# Minibinder mutations against a Chloroflexota nitroreductase family deazaflavin-dependent oxidoreductase

Target sequence: MAKTYNSSFTFRLGLFITRTMLRVGMSMGGMTLLTVRGRKSGQLRTTPVTIVKQNGQRWITAPFGAVNWVRNLRAAGVATLRVGRHTETVSATELSTKEAALVLKEHLDSFPSFIRQYYNVTPASSLEEFEVEAPRHPVFLVKSLSEWQGAERNAPEGKALFS

Starting minibinder, 88 residues: SNSEDDARARFTLRDFYKFAREAKEAFKRNPQEVYPLIEKFVLKHPAFESDLDRAYENMSPKERKRYMKTLSPLQMILYALAALAAPD

Here is the predicted structure of the unmutated complex.
């Protein structure tokens, strides 16, 4: 029987770290929070994600593979992105392996070093090597559907997107 | 006393840095290995929040930079653990 650890310790430590980052002036404006409907429960789920930008296009990357938020995003095709006080509803379309490889190769150098360790490639690796790696790291193209400023503002159309 | 509180804060900070290093390595090997490290740290330092807040107030600017560099990887690890455990 696998040992079960007290999840309240993880939650408590996570809350402390988040609060401390805000207190010491580490910008939450650089952190993007993805909210997507759970495909089984229908409940909204929020997780931090990495956004990469180039030439007016934006993508969400998934360093840890097709975990539940990825599967939820595949199923929903829509989500909310929040950066600081800015909130945005987006469509999300998963890239093909070849498209994802191009995005990953162009942006791997910009990822935090901890996250880069999950990629079995380096910025110097060939595109073919990135094509082998890309299925382990889904990439979604996102496009804006609607935007607003301020926390807690509710758009009637936004509620329909998540119900 | 203030001097005892400062000493406890320093011990908690040293263990926090050790925990951060071990958690990064454990997560790389197998994310499930992070949970016993969290338990050990929290049980050993039941007031770690106030201890680490106190340690931060006593840090030099250079020490604060090191501390801040430690926080972001831990946040990503903890969110990743939550994502891996979520039922959907």
């Amino acid at each position: 029987m696998a040992k079960t650890y007290n999840s309240s310790f993880t939650f408590r430590l996570g809350l402390f770290i988040t609060r401390t980052m805000l207190r010491v002036g580490m910008s939450m404006g650089g952190m993007t929070l993805l909210t997507v409907r759970g495909r089984k429960s229908g409940q909204l789920r929020t997780t931090p994600v990495t956004i990469v930008k180039q030439n007016g296009q934006r993508w969400i990357t998934a360093p840890f593979g097709a975990v539940n938020w990825v599967r939820n995003l595949r199923a929903a095709g829509v989500a909310t992105l929040r950066v600081g006080r800015h909130t945005e509803t987006v469509s999300a379309t998963e890239l093909s392996t070849k498209e994802a490889a191009l995005v990953l190769k162009e942006h791997l150098d910009s990822f935090p070093s901890f996250i880069r360790q999950y990629y079995n490639v380096t910025p110097a690796s060939s595109l073919e090597e990135f094509e082998v790696e890309a299925p382990r790291h889904p990439v979604f193209l996102v496009k804006s559907l609607s935007e607003w400023q301020g926390a807690e503002r509710n758009a009637p159309e936004g509620k329909a997107l998540f119900s | 006393s203030n001097s005892e509180d400062d000493a406890r804060a320093r011990f908690t900070l040293r263990d926090f840095y050790k925990f951060a290093r071990e958690a990064k390595e454990a997560f790389k090997r197998n994310p499930q290995e992070v949970y016993p490290l969290i338990e050990k740290f929290v049980l050993k330092h039941p007031a770690f929040e106030s201890d680490l807040d106190r340690a931060y107030e006593n840090m030099s600017p250079k020490e604060r930079k090191r501390y801040m560099k430690t926080l972001s990887p831990l946040q990503m690890i903890l969110y990743a653990l939550a994502a891996l455990a979520a039922p959907d």

The site on the oxidoreductase included a largely hydrophobic helical stretch from F9 to V24, carrying R12, R19 and R23, along with a strand around P48 and the aromatic residues F64, W69, F114 and Y118. The starting binder met it with four helices and a C-terminal tail. All structures and binding effects described here were computed and would need experiments to confirm them.

## Y35→F/Y56→Q/P87→Y

With Y35→F/Y56→Q/P87→Y, predicted binding was far weaker than for the starting design. Binder Y35 had rested against target Y5 and binder Y56 against target V24, while P87 in the tail only grazed target R45 and N68. The candidate could not be placed reliably, leaving the responsible mutation unknown.

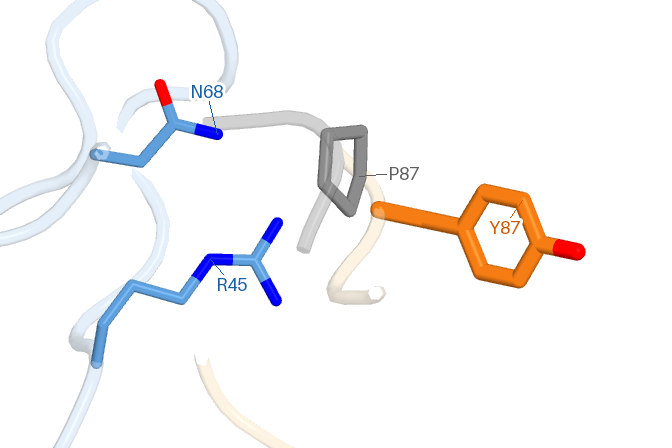
P87→Y overlaid on the earlier pose near target R45 and N68, with the old side chain gray, the new one orange and target residues blue. The close-ups each come from a single predicted structure, whose polar contacts are dashed; only those that persist from model to model count as bonds in the text.

## F48→Y/M76→Q/A83→Q

F48→Y/M76→Q/A83→Q was predicted to bind better and became the current lead. In helix 4, A83 had scarcely reached target W69. The longer Q83 lay against target T47, F64 and W69 and hydrogen-bonded to W69 and the P48 backbone. Binder Y48 kept target L13 and F16 but lost R12, and Q76 retained methionine's contact with target F114. An amide that both filled space and found polar partners made Q83 a plausible contributor, although it was not tested alone.

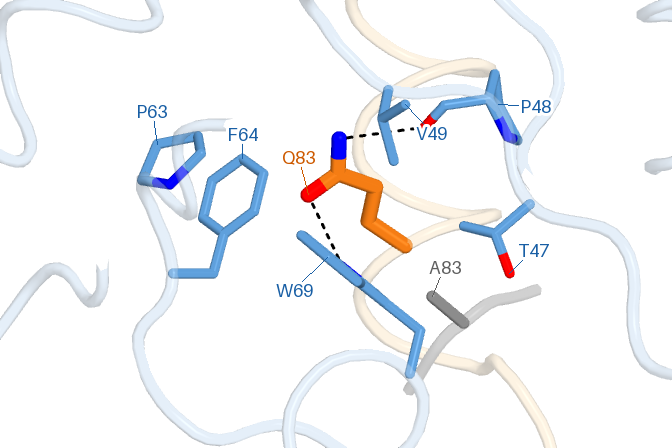
A83→Q among target T47, P48, F64 and W69.

## L52→N/I77→L

Predicted binding was far weaker than the current lead's after L52→N/I77→L, and no dependable pose emerged. L52 in helix 3 had packed against target F16, whereas I77 had no consistent target partner. A polar asparagine may have suited that aromatic surface poorly.

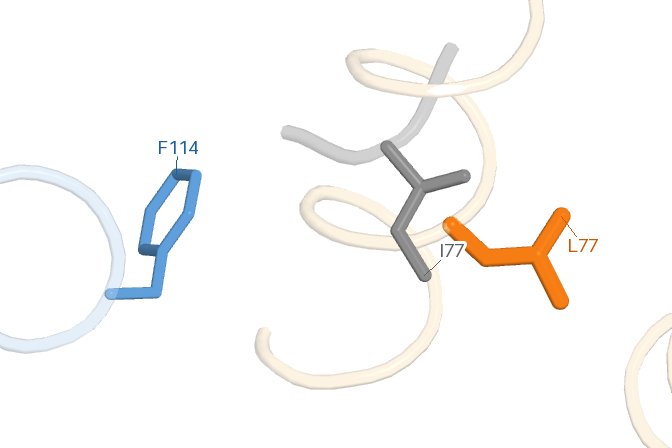
I77→L near target F114.

## E49→D/A85→P

E49→D/A85→P was predicted to bind far worse, with its position on the target unresolved. Binder E49 had formed a salt bridge with target R12 and touched F16, while A85 made no lasting contact. Aspartate keeps the charge but shortens its reach, and proline may have distorted the end of helix 4.

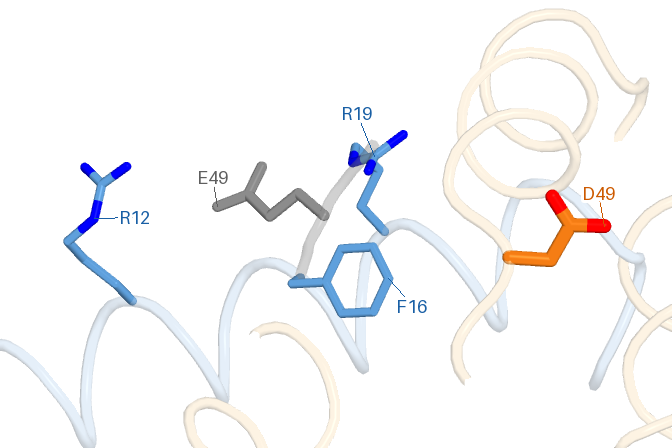
E49→D superimposed on the earlier pose beside target R12, F16 and R19.

## Q76→Y/Q83→I

The Q76→Y/Q83→I candidate was predicted to bind far worse and yielded no trustworthy pose. Isoleucine could not supply the side-chain hydrogen bonds that Q83 had made to target W69 and the P48 backbone. Tyrosine also added bulk where Q76 had met target F114, so either mutation could have mattered.

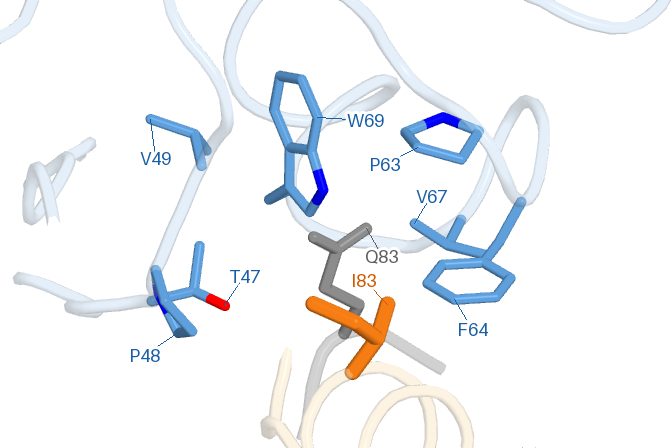
Q83→I with target T47, P48, F64 and W69.

## F27→H/L52→E

For F27→H/L52→E, predicted binding was far weaker, and the binder's placement was uncertain. Binder F27 had lain against target Y118, and L52 against target F16. Both replacements were more polar, and a charge next to F16 would probably be costly to shield from water.

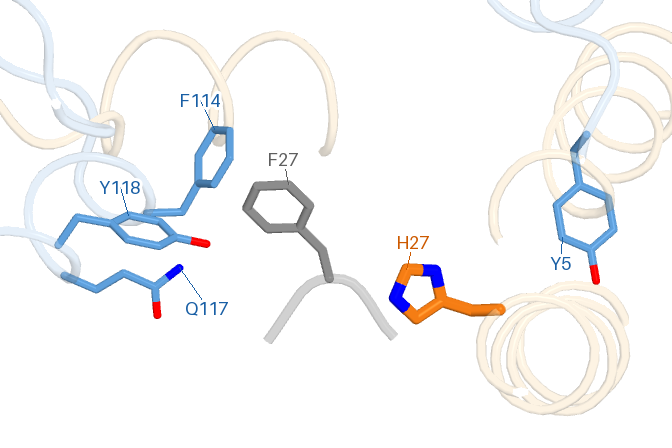
F27→H laid over the earlier pose near target F114, Q117 and Y118.

## Y79→F/Q83→D

Y79→F/Q83→D was predicted to bind worse. Binder Y79 had packed against target P48 and V49 and hydrogen-bonded to T50. Lacking the hydroxyl, F79 lost those bonds and lay against target T18, T47 and P48. Binder D83 gave up glutamine's contacts for target V67 and N68 and backbone hydrogen bonds at N68 and W69. The binder shifted, and its new interactions apparently did not compensate for those lost.

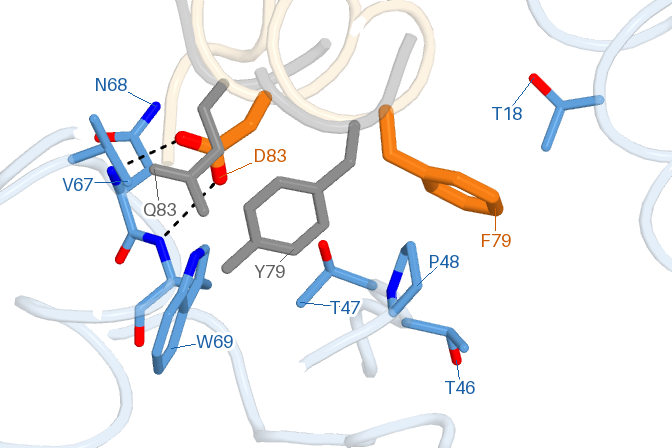
Y79→F/Q83→D near target T18, P48, N68 and W69, with the old binder superimposed on the new pose.

## S72→K/Y79→A

Predicted binding was stronger with S72→K/Y79→A, which became the current lead and carried the earlier F48→Y/M76→Q/A83→Q forward. Binder S72 had brushed target M21 and M26, and K72 found no regular partner. A79 kept target P48 but gave up V49 and the hydrogen bonds to T50. The binder moved, bringing its F27 against target F64 and its Y35 against target L13. Removing the large ring may have allowed a better fit, though a contribution from K72 could not be excluded.

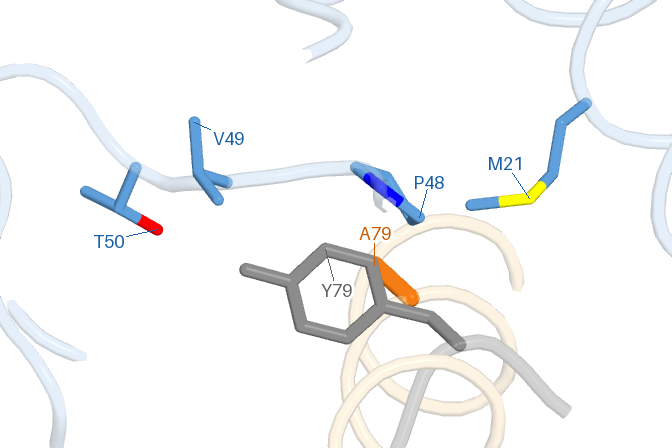
Y79→A beside target M21, P48, V49 and T50.

## F27→M/D53→Q

F27→M/D53→Q was predicted to bind worse than the current lead. Binder F27 had contacted target F64, F114 and Y118. Of these, M27 kept only F114, adding a backbone hydrogen bond to target Q117. Neutral Q53 lost the salt bridge from binder D53 to target R23 and only skimmed R23 and V24. Reduced aromatic packing and the missing charge pair were both plausible costs.

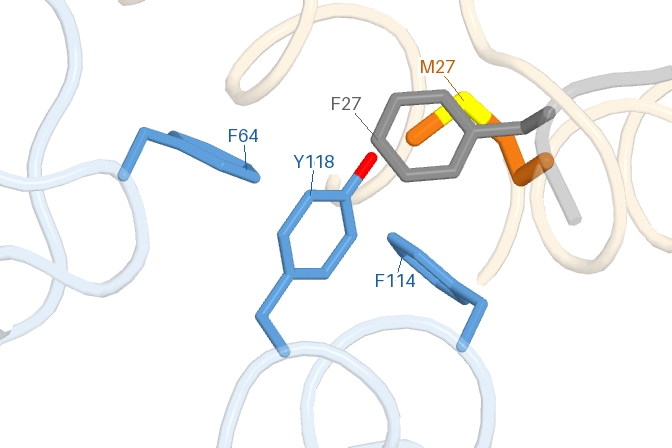
F27→M among target F64, F114 and Y118.

## A79→I

With A79→I alone, predicted binding was weaker. Isoleucine kept alanine's contact with target P48 and also reached M31, but binder Q83 lost its hydrogen bond to target W69. The branched side chain may have disturbed the seating of helix 4, consistent with a preference for a small residue here.

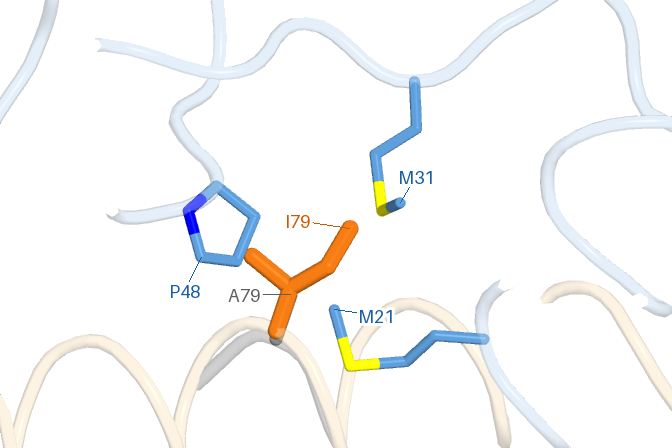
A79→I next to target M21, M31 and P48.

## Y35→R/A80→I/L84→M

Y35→R/A80→I/L84→M was predicted to bind worse. Binder Y35 had packed against target Y5 and L13, whereas R35 made only glancing contact with target S7 and T10. Binder I80 extended alanine's contact with target F64 to F114 and I115, and M84 stayed on F64 as leucine had. The pose changed and binder F27 left target F64, possibly crowded out by the added bulk.

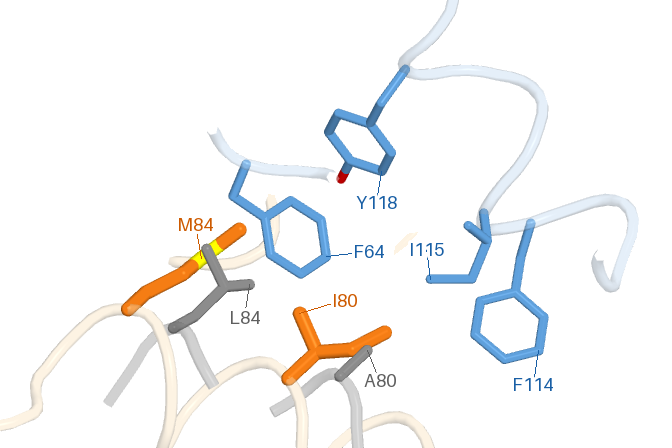
A80→I/L84→M facing target F64, F114, I115 and Y118.

## Q76→V/L84→F

Predicted binding was weaker for Q76→V/L84→F. Binder V76 added target P112 and I115 to glutamine's contact with F114, and F84 remained on target F64. The binder repositioned, and its Y35 and I38 lost target L13 and F16, respectively, while other contacts formed. Extra hydrophobic contact in one place may have compromised the fit elsewhere.

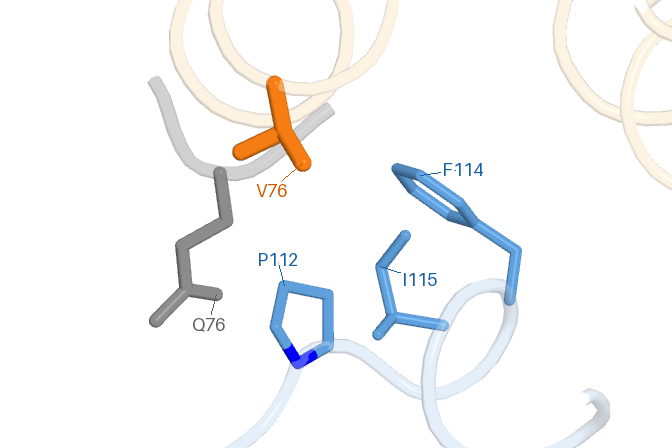
Q76→V against target P112, F114 and I115.

## P31→E

P31→E was predicted to bind far better and became the current lead. Both proline and glutamate, in helix 2, only grazed target Y118, so direct contacts did not explain the gain. The pose shifted: binder I38 gained target F9 and T10, and binder F19 moved from target F16 to L13, while binder F27 lost target F64 and binder Y35 lost target L13. Replacing the rigid proline may have let the helices settle differently.

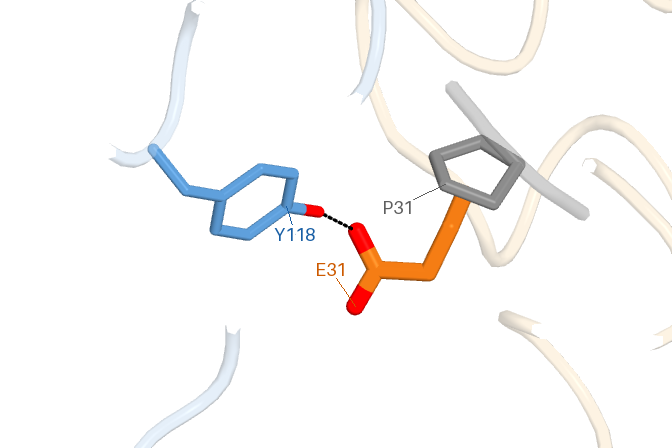
P31→E near target Y118.

## L43→M/E49→V/Y56→E

With L43→M/E49→V/Y56→E, predicted binding was far weaker than the current lead's. Binder M43 lost leucine's contact with target F9. V49 lost glutamate's packing against target F16 and its salt bridge, by then with R19. Binder E56 traded tyrosine's contact with target V24 for a salt bridge to R23 and a hydrogen bond to S27. These polar gains apparently did not offset the losses in a shifted pose that also took binder I38 off target F9 and T10.

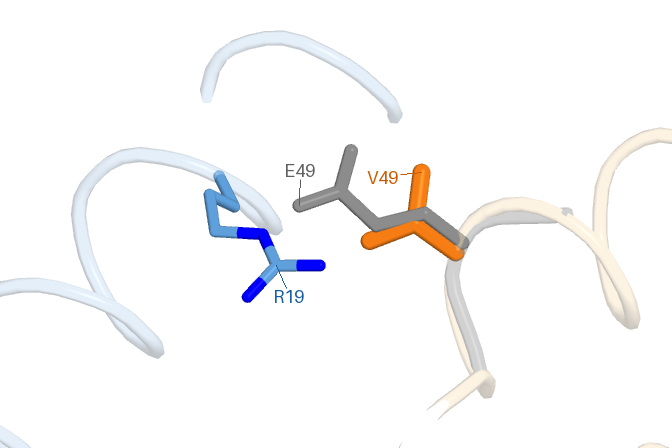
E49→V beside target R19, with the old binder overlaid on the new pose.

## K28→E/Q32→A/L43→R

K28→E/Q32→A/L43→R was predicted to bind about equally well and was not carried forward. Binder K28 had just reached target Q117, whereas E28 lay against F114. Position 32 had no consistent partner before or after. Binder R43 preserved leucine's contact with target F9, perhaps through the nonpolar part of its side chain.

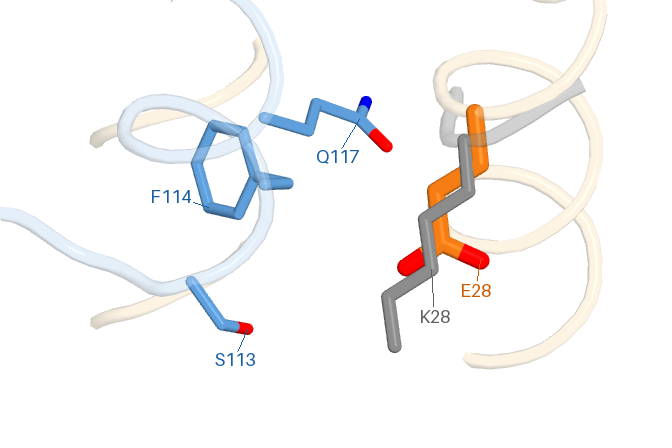
K28→E near target S113, F114 and Q117.

## M68→K

The single mutation M68→K was predicted to bind far worse. In helix 4, methionine had packed against target V24 and M26. Lysine instead contacted target S27 and M28 and hydrogen-bonded to the S27 backbone, while the binder moved and its I38 left target F9 and T10. The charged tip probably suited the hydrophobic patch poorly.

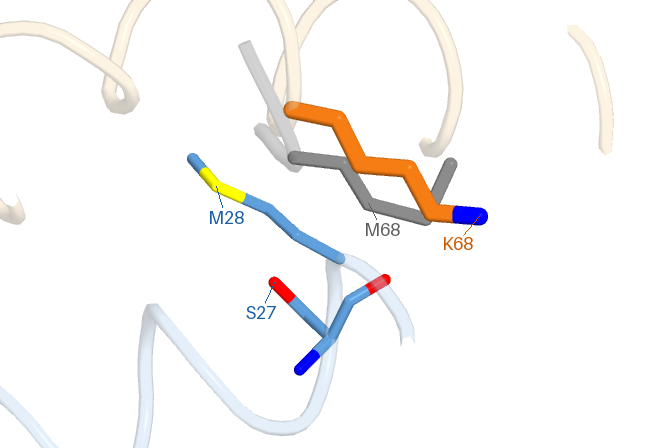
M68→K at target S27 and M28, with the old binder laid over the new pose.

## Final design

The best design was the P31→E candidate, carrying P31→E/F48→Y/S72→K/M76→Q/Y79→A/A83→Q. It was predicted to bind far better than the starting design, and its interface was modelled with confidence.

Final sequence: SNSEDDARARFTLRDFYKFAREAKEAFKRNEQEVYPLIEKFVLKHPAYESDLDRAYENMSPKERKRYMKTLKPLQQILAALAQLAAPD

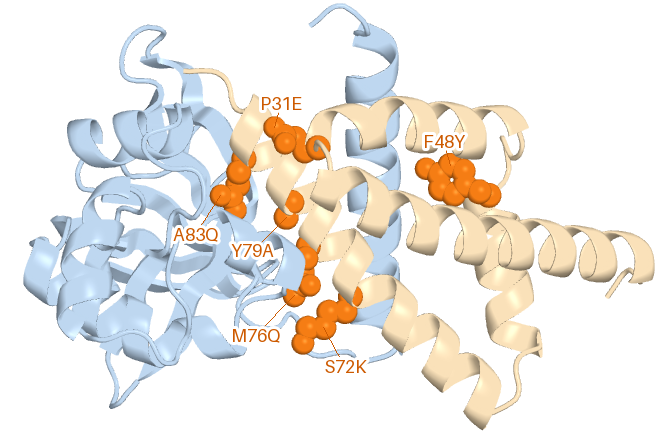
The final complex, with the target pale blue, the binder pale orange and side chains that differ from the start as orange spheres.

## What the predictions favored

The predictions favored hydrophobic coverage of the target's F9 to M26 stretch. Binder I38, V42 and L43 covered target F9, binder Y48 and L52 covered F16, and binder M68 and L71 covered the region around M21, V24 and M26. Acidic binder residues E49 and D53 paired with target R19 and R23. Elsewhere, the favored design placed aromatic F27 against target F114 and Y118, small A79 against target P48, and the Q83 amide between target W69 and the P48 backbone. Glutamate was preferred to proline at binder position 31, probably for indirect reasons.

The clearest things to avoid, each tested alone, were lysine at binder position 68 and isoleucine at 79. Combined mutations suggested, less firmly, avoiding polar residues at 52, replacement of F27, E49, D53 or Q83, and extra bulk near target F64.